# Mutating a minibinder against an M23 family metallopeptidase

The target is an M23 family metallopeptidase from Chloroflexia.

Target sequence: MTATATATATATATATATATATEVPSSTATNAPRATPTSAQATLTAAPAAEPGSGPEPPAVAFTYVFPVQGAQVSYGASHHDYPATDIFCAQGSQFVAPTGGVVDFVSREDVWDPAADDPAVRGGIAVAMVGDDGVRYYGSHLSAVADGIAPGVRVVTGQLLGLTGKSGNARSTPPHLHFGISHPTAADDWQVRRGEVSPYPYLKAWQRGENITPALP

Starting binder: QQSDEDIEETASEIETAEDYERKMRKMFDPKIREAREAGEEEQARFFERMKQQWLRQGRRIFRRRAQQ

Predicted complex (target, then binder):
């Protein structure tokens, strides 16, 4: 089961890795709490939809998903730390992409983790989180870089580059991997929830198979 | 290639071969155990191969450092 998941995810993104990213306005953003997500936002930008006055829940909105690491061979398991999350092993510099459309709510562009202090709030190093139009927060850490133009409040589409994977934060002494977390979209600075609340593993497996399964948040 | 560079970079953060091996076992052993408990033997074998690659190359790096 595992080996299959590793090989199949990587076939496509080779061409994109060489895109010269120039001339993207970078904003110096602090973590703004514009985490007011939602299904309603997704319908607002669309051309005339047949969505007359749908209530907050349950909308019949279909979301699309992609595996959050592109352009690399990946390996991951249903590993369990002190909290639910998945380490996706991949070469440093692989593409971390938005698994679905939404809005960025947290960015850390600097690795300030000090192993002597081991402050848990900065263990992730360089990181990005976004709130999907599906109402779910997606978080990736241990990055080597955040993509140009990615800042709190910026809208992203499914598959849009958020950053490059790496070993920042407390991953300096481990093999390179993306720490991927799924959580409720609480305040952007709520690192204890942001880092992971629901195991991503079954959703990662589904997305890798091309299945558009929306994470369930308890 | 890329994995060799990643291993060199990781080893440069670690002072002794003993600590290096301890960290690699800490990273991989729970993942191997979890995969086996779930019946995912191909995943377990994949993590075992990765663990052994990192241990073997780490030993090479630390032997080189000890001769300096």
């Amino acid at each position: 089961m595992t080996a299959t998941a590793t090989a199949t995810a990587t076939a496509t993104a080779t061409a994109t890795a060489t895109a010269t990213a120039t001339e993207v306005p970078s904003s110096t953003a602090t973590n703004a709490p514009r985490a007011t997500p939602t299904s309603a936002q997704a319908t607002l930008t669309a051309a005339p939809a047949a969505e007359p006055g749908s209530g907050p829940e349950p909308p019949a909105v279909a979301f699309t998903y992609v595996f959050p690491v592109q352009g690399a061979q990946v390996s991951y398991g249903a590993s369990h730390h002190d909290y639910p999350a998945t380490d996706i092993f991949c070469a440093q510099g692989s593409q971390f992409v938005a698994p679905t459309g939404g809005v960025v709510d947290f960015v850390s562009r600097e690795d300030v983790w000090d192993p002597a202090a081991d402050d848990p709030a900065v263990r992730g190093g360089i990181a990005v989180a976004m709130v999907g139009d599906d109402g779910v927060r997606y978080y990736g850490s241990h990055l080597s870089a955040v993509a140009d133009g990615i800042a709190p409040g910026v809208r992203v589409v499914t598959g849009q580059l958020l950053g490059l994977t790496g070993k920042s934060g407390n991953a300096r002494s481990t093999p390179p991997h993306l720490h991927f977390g799924i959580s409720h979209p609480t305040a952007a600075d709520d690192w204890q929830v942001r880092r992971g609340e629901v195991s991503p593993y079954p959703y990662l497996k589904a997305w890798q198979r091309g299945e558009n399964i929306t994470p369930a948040l308890p | 290639q890329q994995s060799d560079e990643d291993i060199e970079e990781t080893a440069s953060e670690i002072e002794t071969a003993e600590d290096y091996e301890r960290k690699m076992r800490k990273m991989f052993d729970p993942k191997i155990r979890e995969a086996r408990e779930a019946g995912e033997e191909e995943q377990a074998r994949f993590f075992e191969r990765m663990k052994q690659q990192w241990l073997r190359q780490g030993r090479r790096i630390f032997r080189r450092r000890a001769q300096q």

All structures and binding effects here come from computation, not measurement.

## Round 1: D6E

Binder Asp6, in helix 1, hydrogen-bonds to target Gln92 and rests against Pro176. Does lengthening it to glutamate do anything to predicted binding?

Yes, it weakens it, and the starting design remains the parent. The mutant cannot be placed reliably on the target. Since the charge is unchanged, the extra length may be the problem.

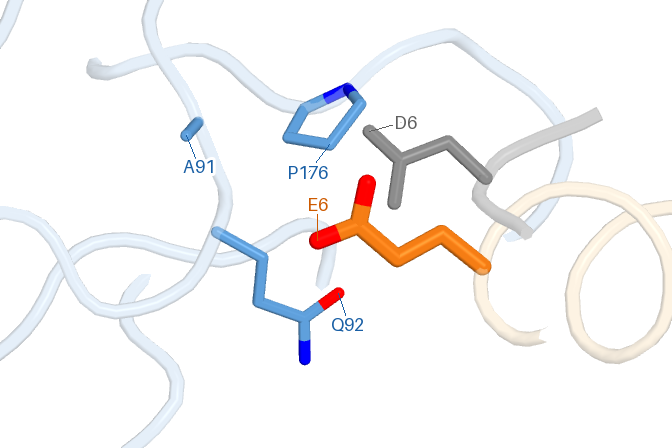
D6E, with the old side chain in gray, the new one in orange, and target Ala91, Gln92 and Pro176 in blue. Only one of the repeated predictions is pictured each time, with dashes for its possible hydrogen bonds; the discussion ignores those that don't recur across predictions.

## Round 2: F46Y

Binder Phe46, in helix 3, lies against target Ser75. What does tyrosine here mean for modelled binding?

Essentially nothing, so the parent stays. Tyr46 meets the same serine, and its hydroxyl appears to add little.

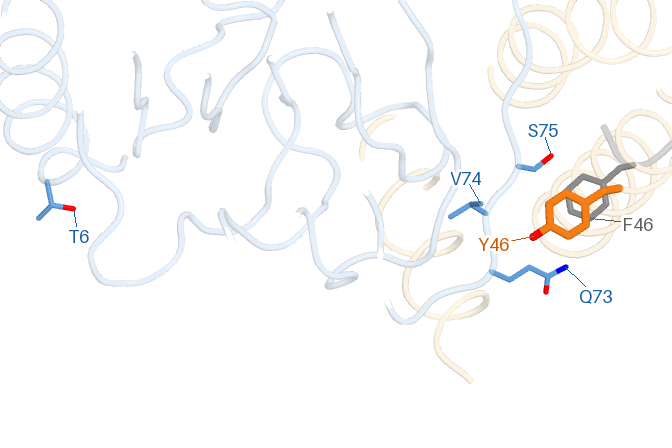
F46Y beside target Gln73, Val74 and Ser75.

## Round 3: D6H

Does putting histidine in place of binder Asp6, the partner of target Gln92 and Pro176, compromise predicted recognition?

Yes, it does, and no dependable binding arrangement emerges. A larger, mostly neutral ring may be a poor substitute for the compact carboxylate.

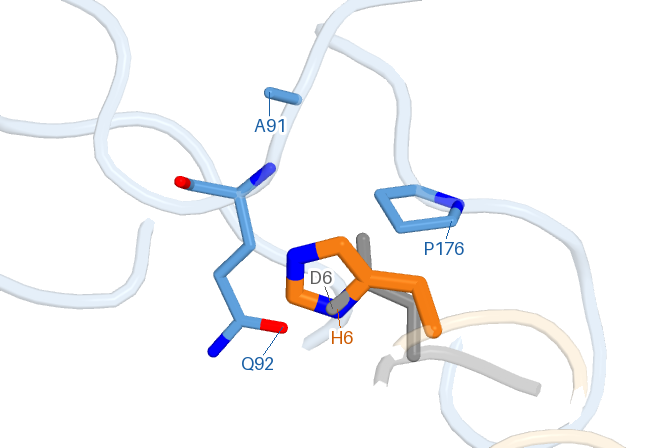
D6H near target Ala91, Gln92 and Pro176.

## Round 4: I14L

Binder Ile14, in the loop after helix 1, touches target Ser173. Does its isomer leucine alter computed binding at all?

Yes, it weakens it. The mutant's position on the target is uncertain, so contacts cannot explain why such a modest change of shape matters.

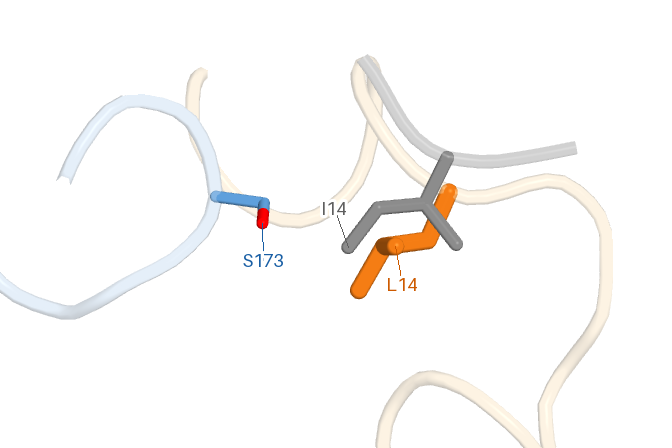
I14L next to target Ser173.

## Round 5: T10I

Binder Thr10, in helix 1, nestles against target Ser173 and Thr174, hydrogen-bonding to Lys167 and the Thr174 backbone. How does isoleucine affect predicted binding?

It impairs it, leaving no trustworthy model of the complex. Isoleucine branches like threonine but has no hydroxyl, so lost hydrogen bonding is the likely cause.

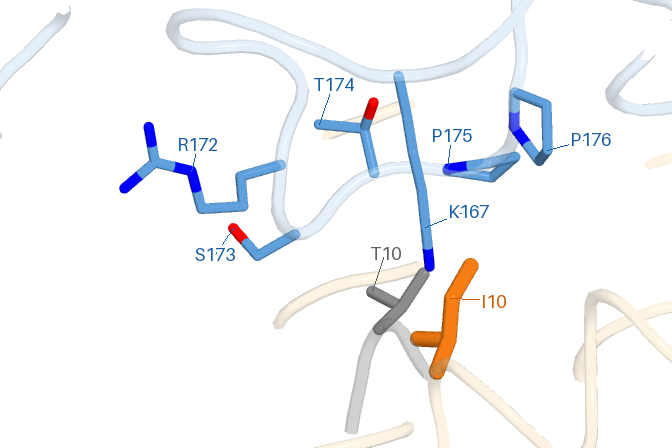
T10I among target Lys167, Ser173, Thr174 and their neighbours.

## Round 6: E40W

Binder Glu40, in the loop between helices 2 and 3, hydrogen-bonds to target Tyr201. Is tryptophan expected to compromise recognition?

Yes, predicted recognition suffers. Where the mutant would sit is unclear, but a bulky indole probably cannot replace the carboxylate as a partner for the tyrosine hydroxyl.

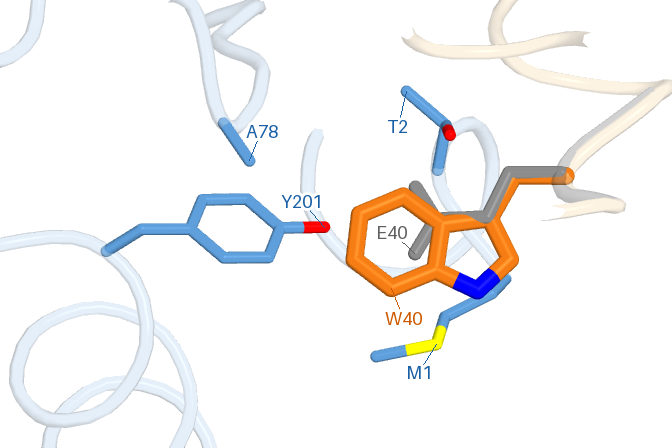
E40W overlaid on the parent's pose, near target Ala78 and Tyr201.

## Round 7: M24I+F47Q

Binder Met24, in helix 2, contacts target Pro175, while binder Phe47, in helix 3, meets target Tyr76 and Phe89. Does changing them to isoleucine and glutamine affect modelled binding?

Yes, it weakens it, and the binder finds no convincing placement. Losing the contact between aromatic rings is a plausible cause, though neither mutation is tested alone.

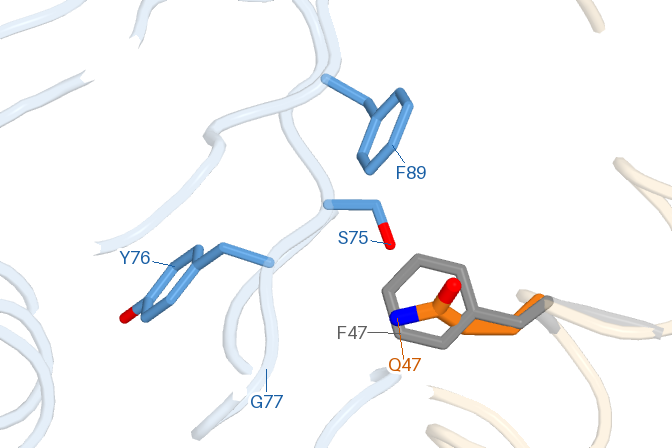
F47Q overlaid on the parent's pose, with target Ser75, Tyr76, Gly77 and Phe89.

## Round 8: D6R

What happens to predicted binding when arginine replaces binder Asp6, beside target Gln92 and Pro176?

It is impaired, and the geometry of the complex is unresolved. Acidic, mostly neutral and basic replacements have all lost ground, suggesting that aspartate's short reach matters.

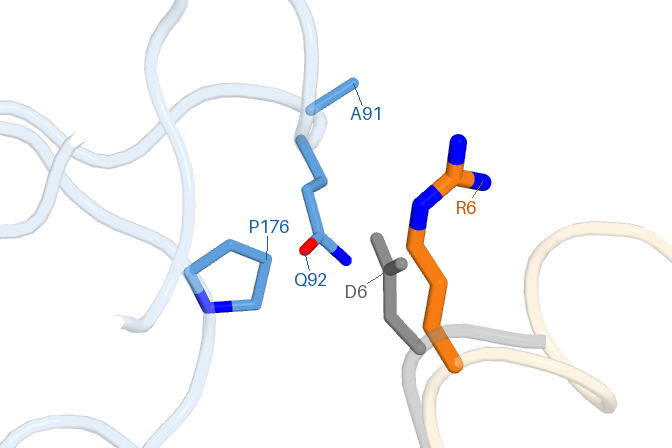
D6R superimposed on the parent's pose, by target Ala91, Gln92 and Pro176.

## Round 9: T10W

Binder Thr10 hydrogen-bonds to target Lys167 and the Thr174 backbone. Does tryptophan here compromise computed recognition?

Yes, it does, again without a reliable pose. Like isoleucine, tryptophan removes the hydroxyl and adds bulk, which may ill suit a site so close to the target backbone.

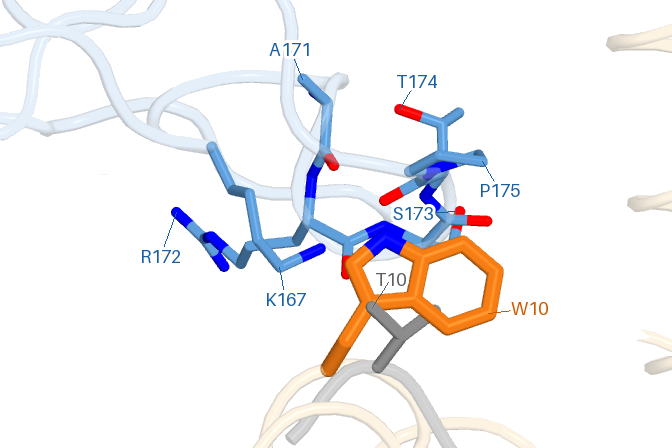
T10W overlaid on the parent's pose, with target Lys167 and Ala171 through Pro175.

## Round 10: F46N

Does swapping binder Phe46, which leans on target Ser75, for a small polar asparagine do anything to predicted binding?

Yes, it strengthens it greatly, and this mutant becomes the parent. Asn46 only grazes Ser75, but the binder shifts: its Gln2 gains a hydrogen bond to the backbone of target Cys90, and its Glu13 reaches target Ser173. Removing the ring, which tyrosine retained, may let the rest of the interface settle better.

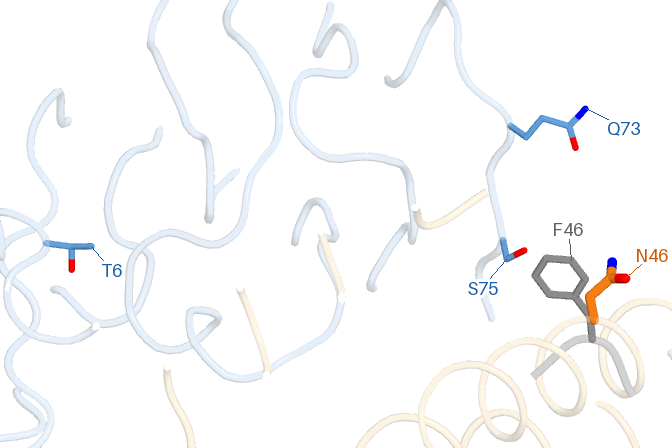
F46N near target Gln73 and Ser75.

## Round 11: E40D

Binder Glu40 hydrogen-bonds to Tyr201 on a target helix. What does shortening it to aspartate do for modelled binding?

It makes no clear difference, and the mutation is not kept. Asp40 retains the hydrogen bond and adds a salt bridge to target Lys205, while binder Gln2 picks up target Ala91. These added contacts do not explain the neutral result.

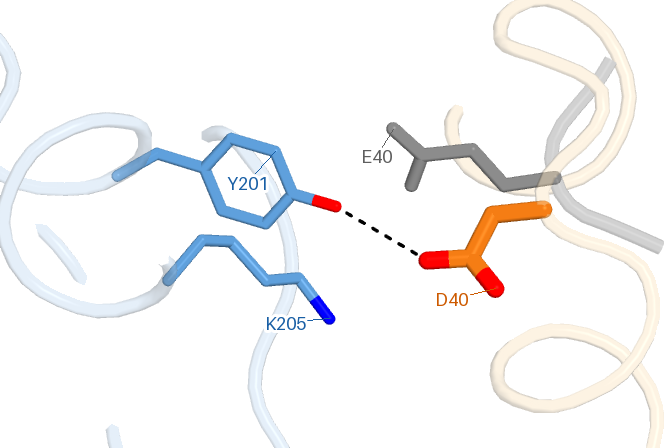
E40D with target Tyr201 and Lys205.

## Round 12: F47K

Binder Phe47 now lies across target Ser75, Tyr76, Gly77 and Phe89. Does lysine compromise predicted recognition?

Yes, it does. Lys47 hydrogen-bonds to Ser75 and the Tyr76 backbone but gives up Phe89. Binder Gln2 and Gln43 also lose their hydrogen bonds to the backbones of target Cys90 and Tyr76, respectively. The new polar contacts apparently cannot make up for a ring that covers aromatic surface.

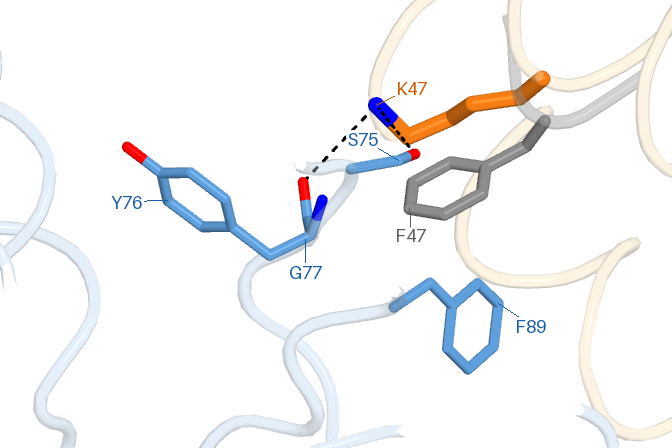
F47K against target Ser75, Tyr76, Gly77 and Phe89.

## Round 13: I14F+M27I

Binder Ile14 touches target Ser173, and binder Met27, in helix 2, contacts target Phe89, Thr174 and Pro175. Do phenylalanine at 14 and isoleucine at 27 change computed binding?

Yes, they strengthen it greatly, and both join the parent. Phe14 stays on Ser173, and Ile27 keeps Phe89 and Thr174 but not Pro175. Binder Lys31 loses its salt bridge to target Asp87. The contacts alone do not account for the gain. A broader ring and a less flexible side chain might fit more snugly, but their contributions cannot be separated.

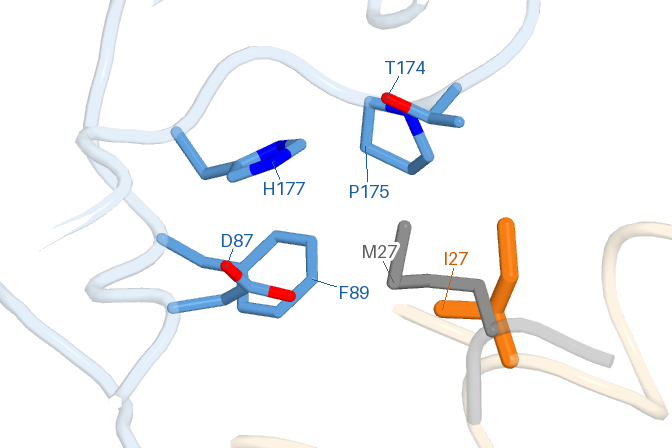
M27I among target Asp87, Phe89, Thr174, Pro175 and His177.

## Round 14: E40D

In this parent, binder Glu40 only brushes target Tyr201 and Lys205. How does aspartate affect predicted binding here?

It improves it, and the mutation is carried forward. Asp40 hydrogen-bonds to Tyr201 and forms a salt bridge with Lys205. The binder also shifts, and its Gln43 settles against target Tyr76. The same mutation was neutral in round 11, perhaps because glutamate then still made the hydrogen bond that aspartate now restores.

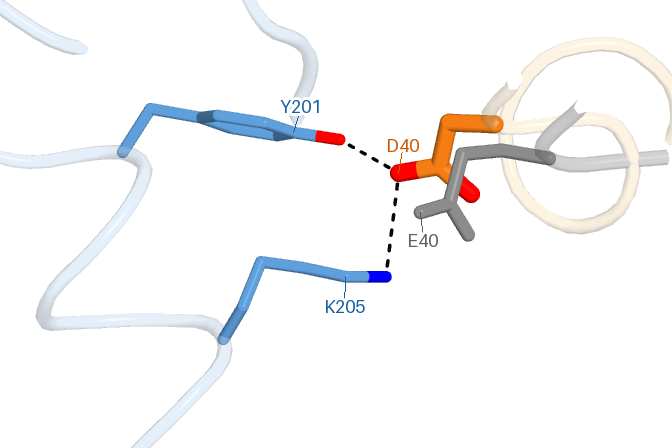
E40D beside target Tyr201 and Lys205.

## Round 15: D6H+D40E

Binder Asp6 hydrogen-bonds to the side chain and backbone of target Gln92 and touches Pro176, while binder Asp40 engages target Tyr201 and Lys205. Do histidine at 6 and glutamate at 40 compromise modelled recognition?

Yes, they do, so the parent stands. His6 lies against Gln92 and bonds to its side chain, but loses the backbone bond and Pro176. Glu40 keeps Tyr201 without the salt bridge. As the binder moves, its Glu9 trades a hydrogen bond to target Gln92 for a salt bridge with Lys167, and its Gln43 stops resting on target Tyr76. Either mutation could be responsible, since each sacrifices a polar contact.

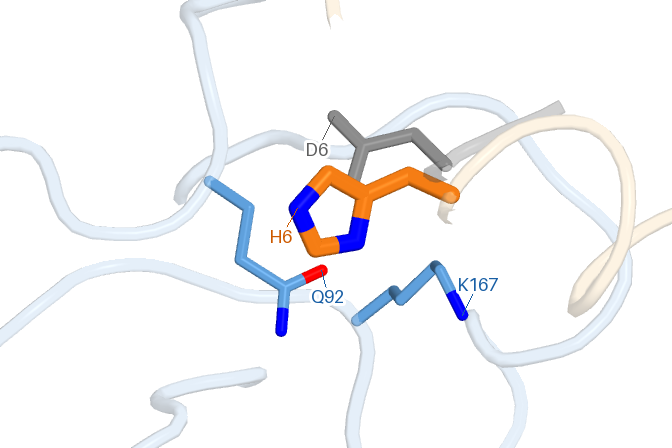
D6H with the parent laid onto the new pose, near target Gln92 and Lys167.

## Round 16: K31W

Binder Lys31, in helix 2, rests on target Phe89. Does tryptophan do anything to predicted binding?

Yes, it weakens it. Trp31 spreads over target Gly77, Ser79, Asp87 and Phe89, and binder Ile27 gains target Pro175, so a lack of contact does not explain the result. Covering the charged Asp87 with a largely nonpolar ring may cost more than the added packing returns.

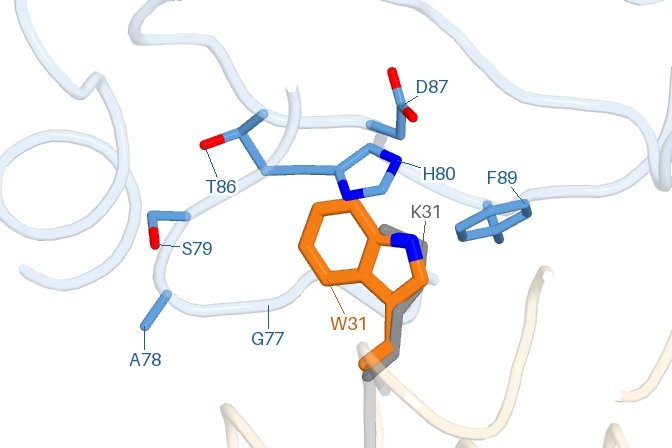
K31W near target Gly77, Ser79, Asp87 and Phe89.

## Which design comes out on top?

The round 14 design, carrying I14F+M27I+E40D+F46N, is predicted to bind far better than the start, and its interface is modelled with confidence.

Final binder: QQSDEDIEETASEFETAEDYERKMRKIFDPKIREAREAGDEEQARNFERMKQQWLRQGRRIFRRRAQQ

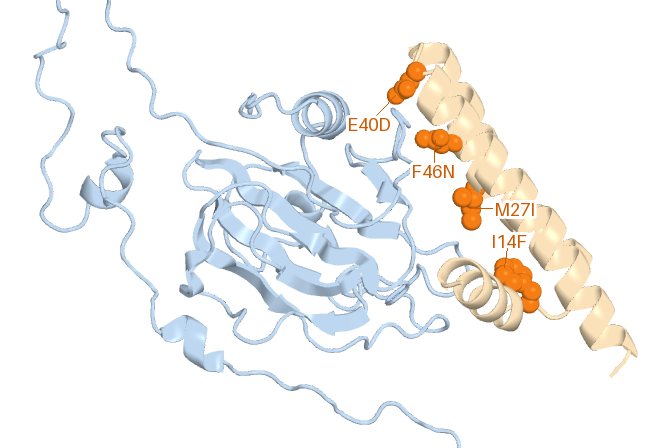
The final complex, with the target in pale blue, the binder in pale orange and the side chains changed from the start as orange spheres.

## What does this target want from a binder?

The predictions favor short polar side chains at the binder's hydrogen-bonding sites: Asp6 for target Gln92, Thr10 for target Lys167 and the Thr174 backbone, and Asp40 for target Tyr201 and Lys205. The advantage of Asp40 over glutamate depends on the rest of the binder.

They also favor nonpolar cover for target Tyr76, Phe89, Pro175 and Pro176. Binder Phe47 supplies an aromatic ring, supported by Met24 and Ile27 and by Phe28, Met50 and Trp54, the last three never varied. Phe14, on target Ser173, is favored together with Ile27. At binder position 46, a small asparagine is preferred to either aromatic residue tried, even though it makes little contact.

The predictions argue against larger residues at binder positions 6 and 10, leucine at 14, lysine at 47, and tryptophan at 31 or 40. Extra contacts alone are no sure guide to better predicted binding.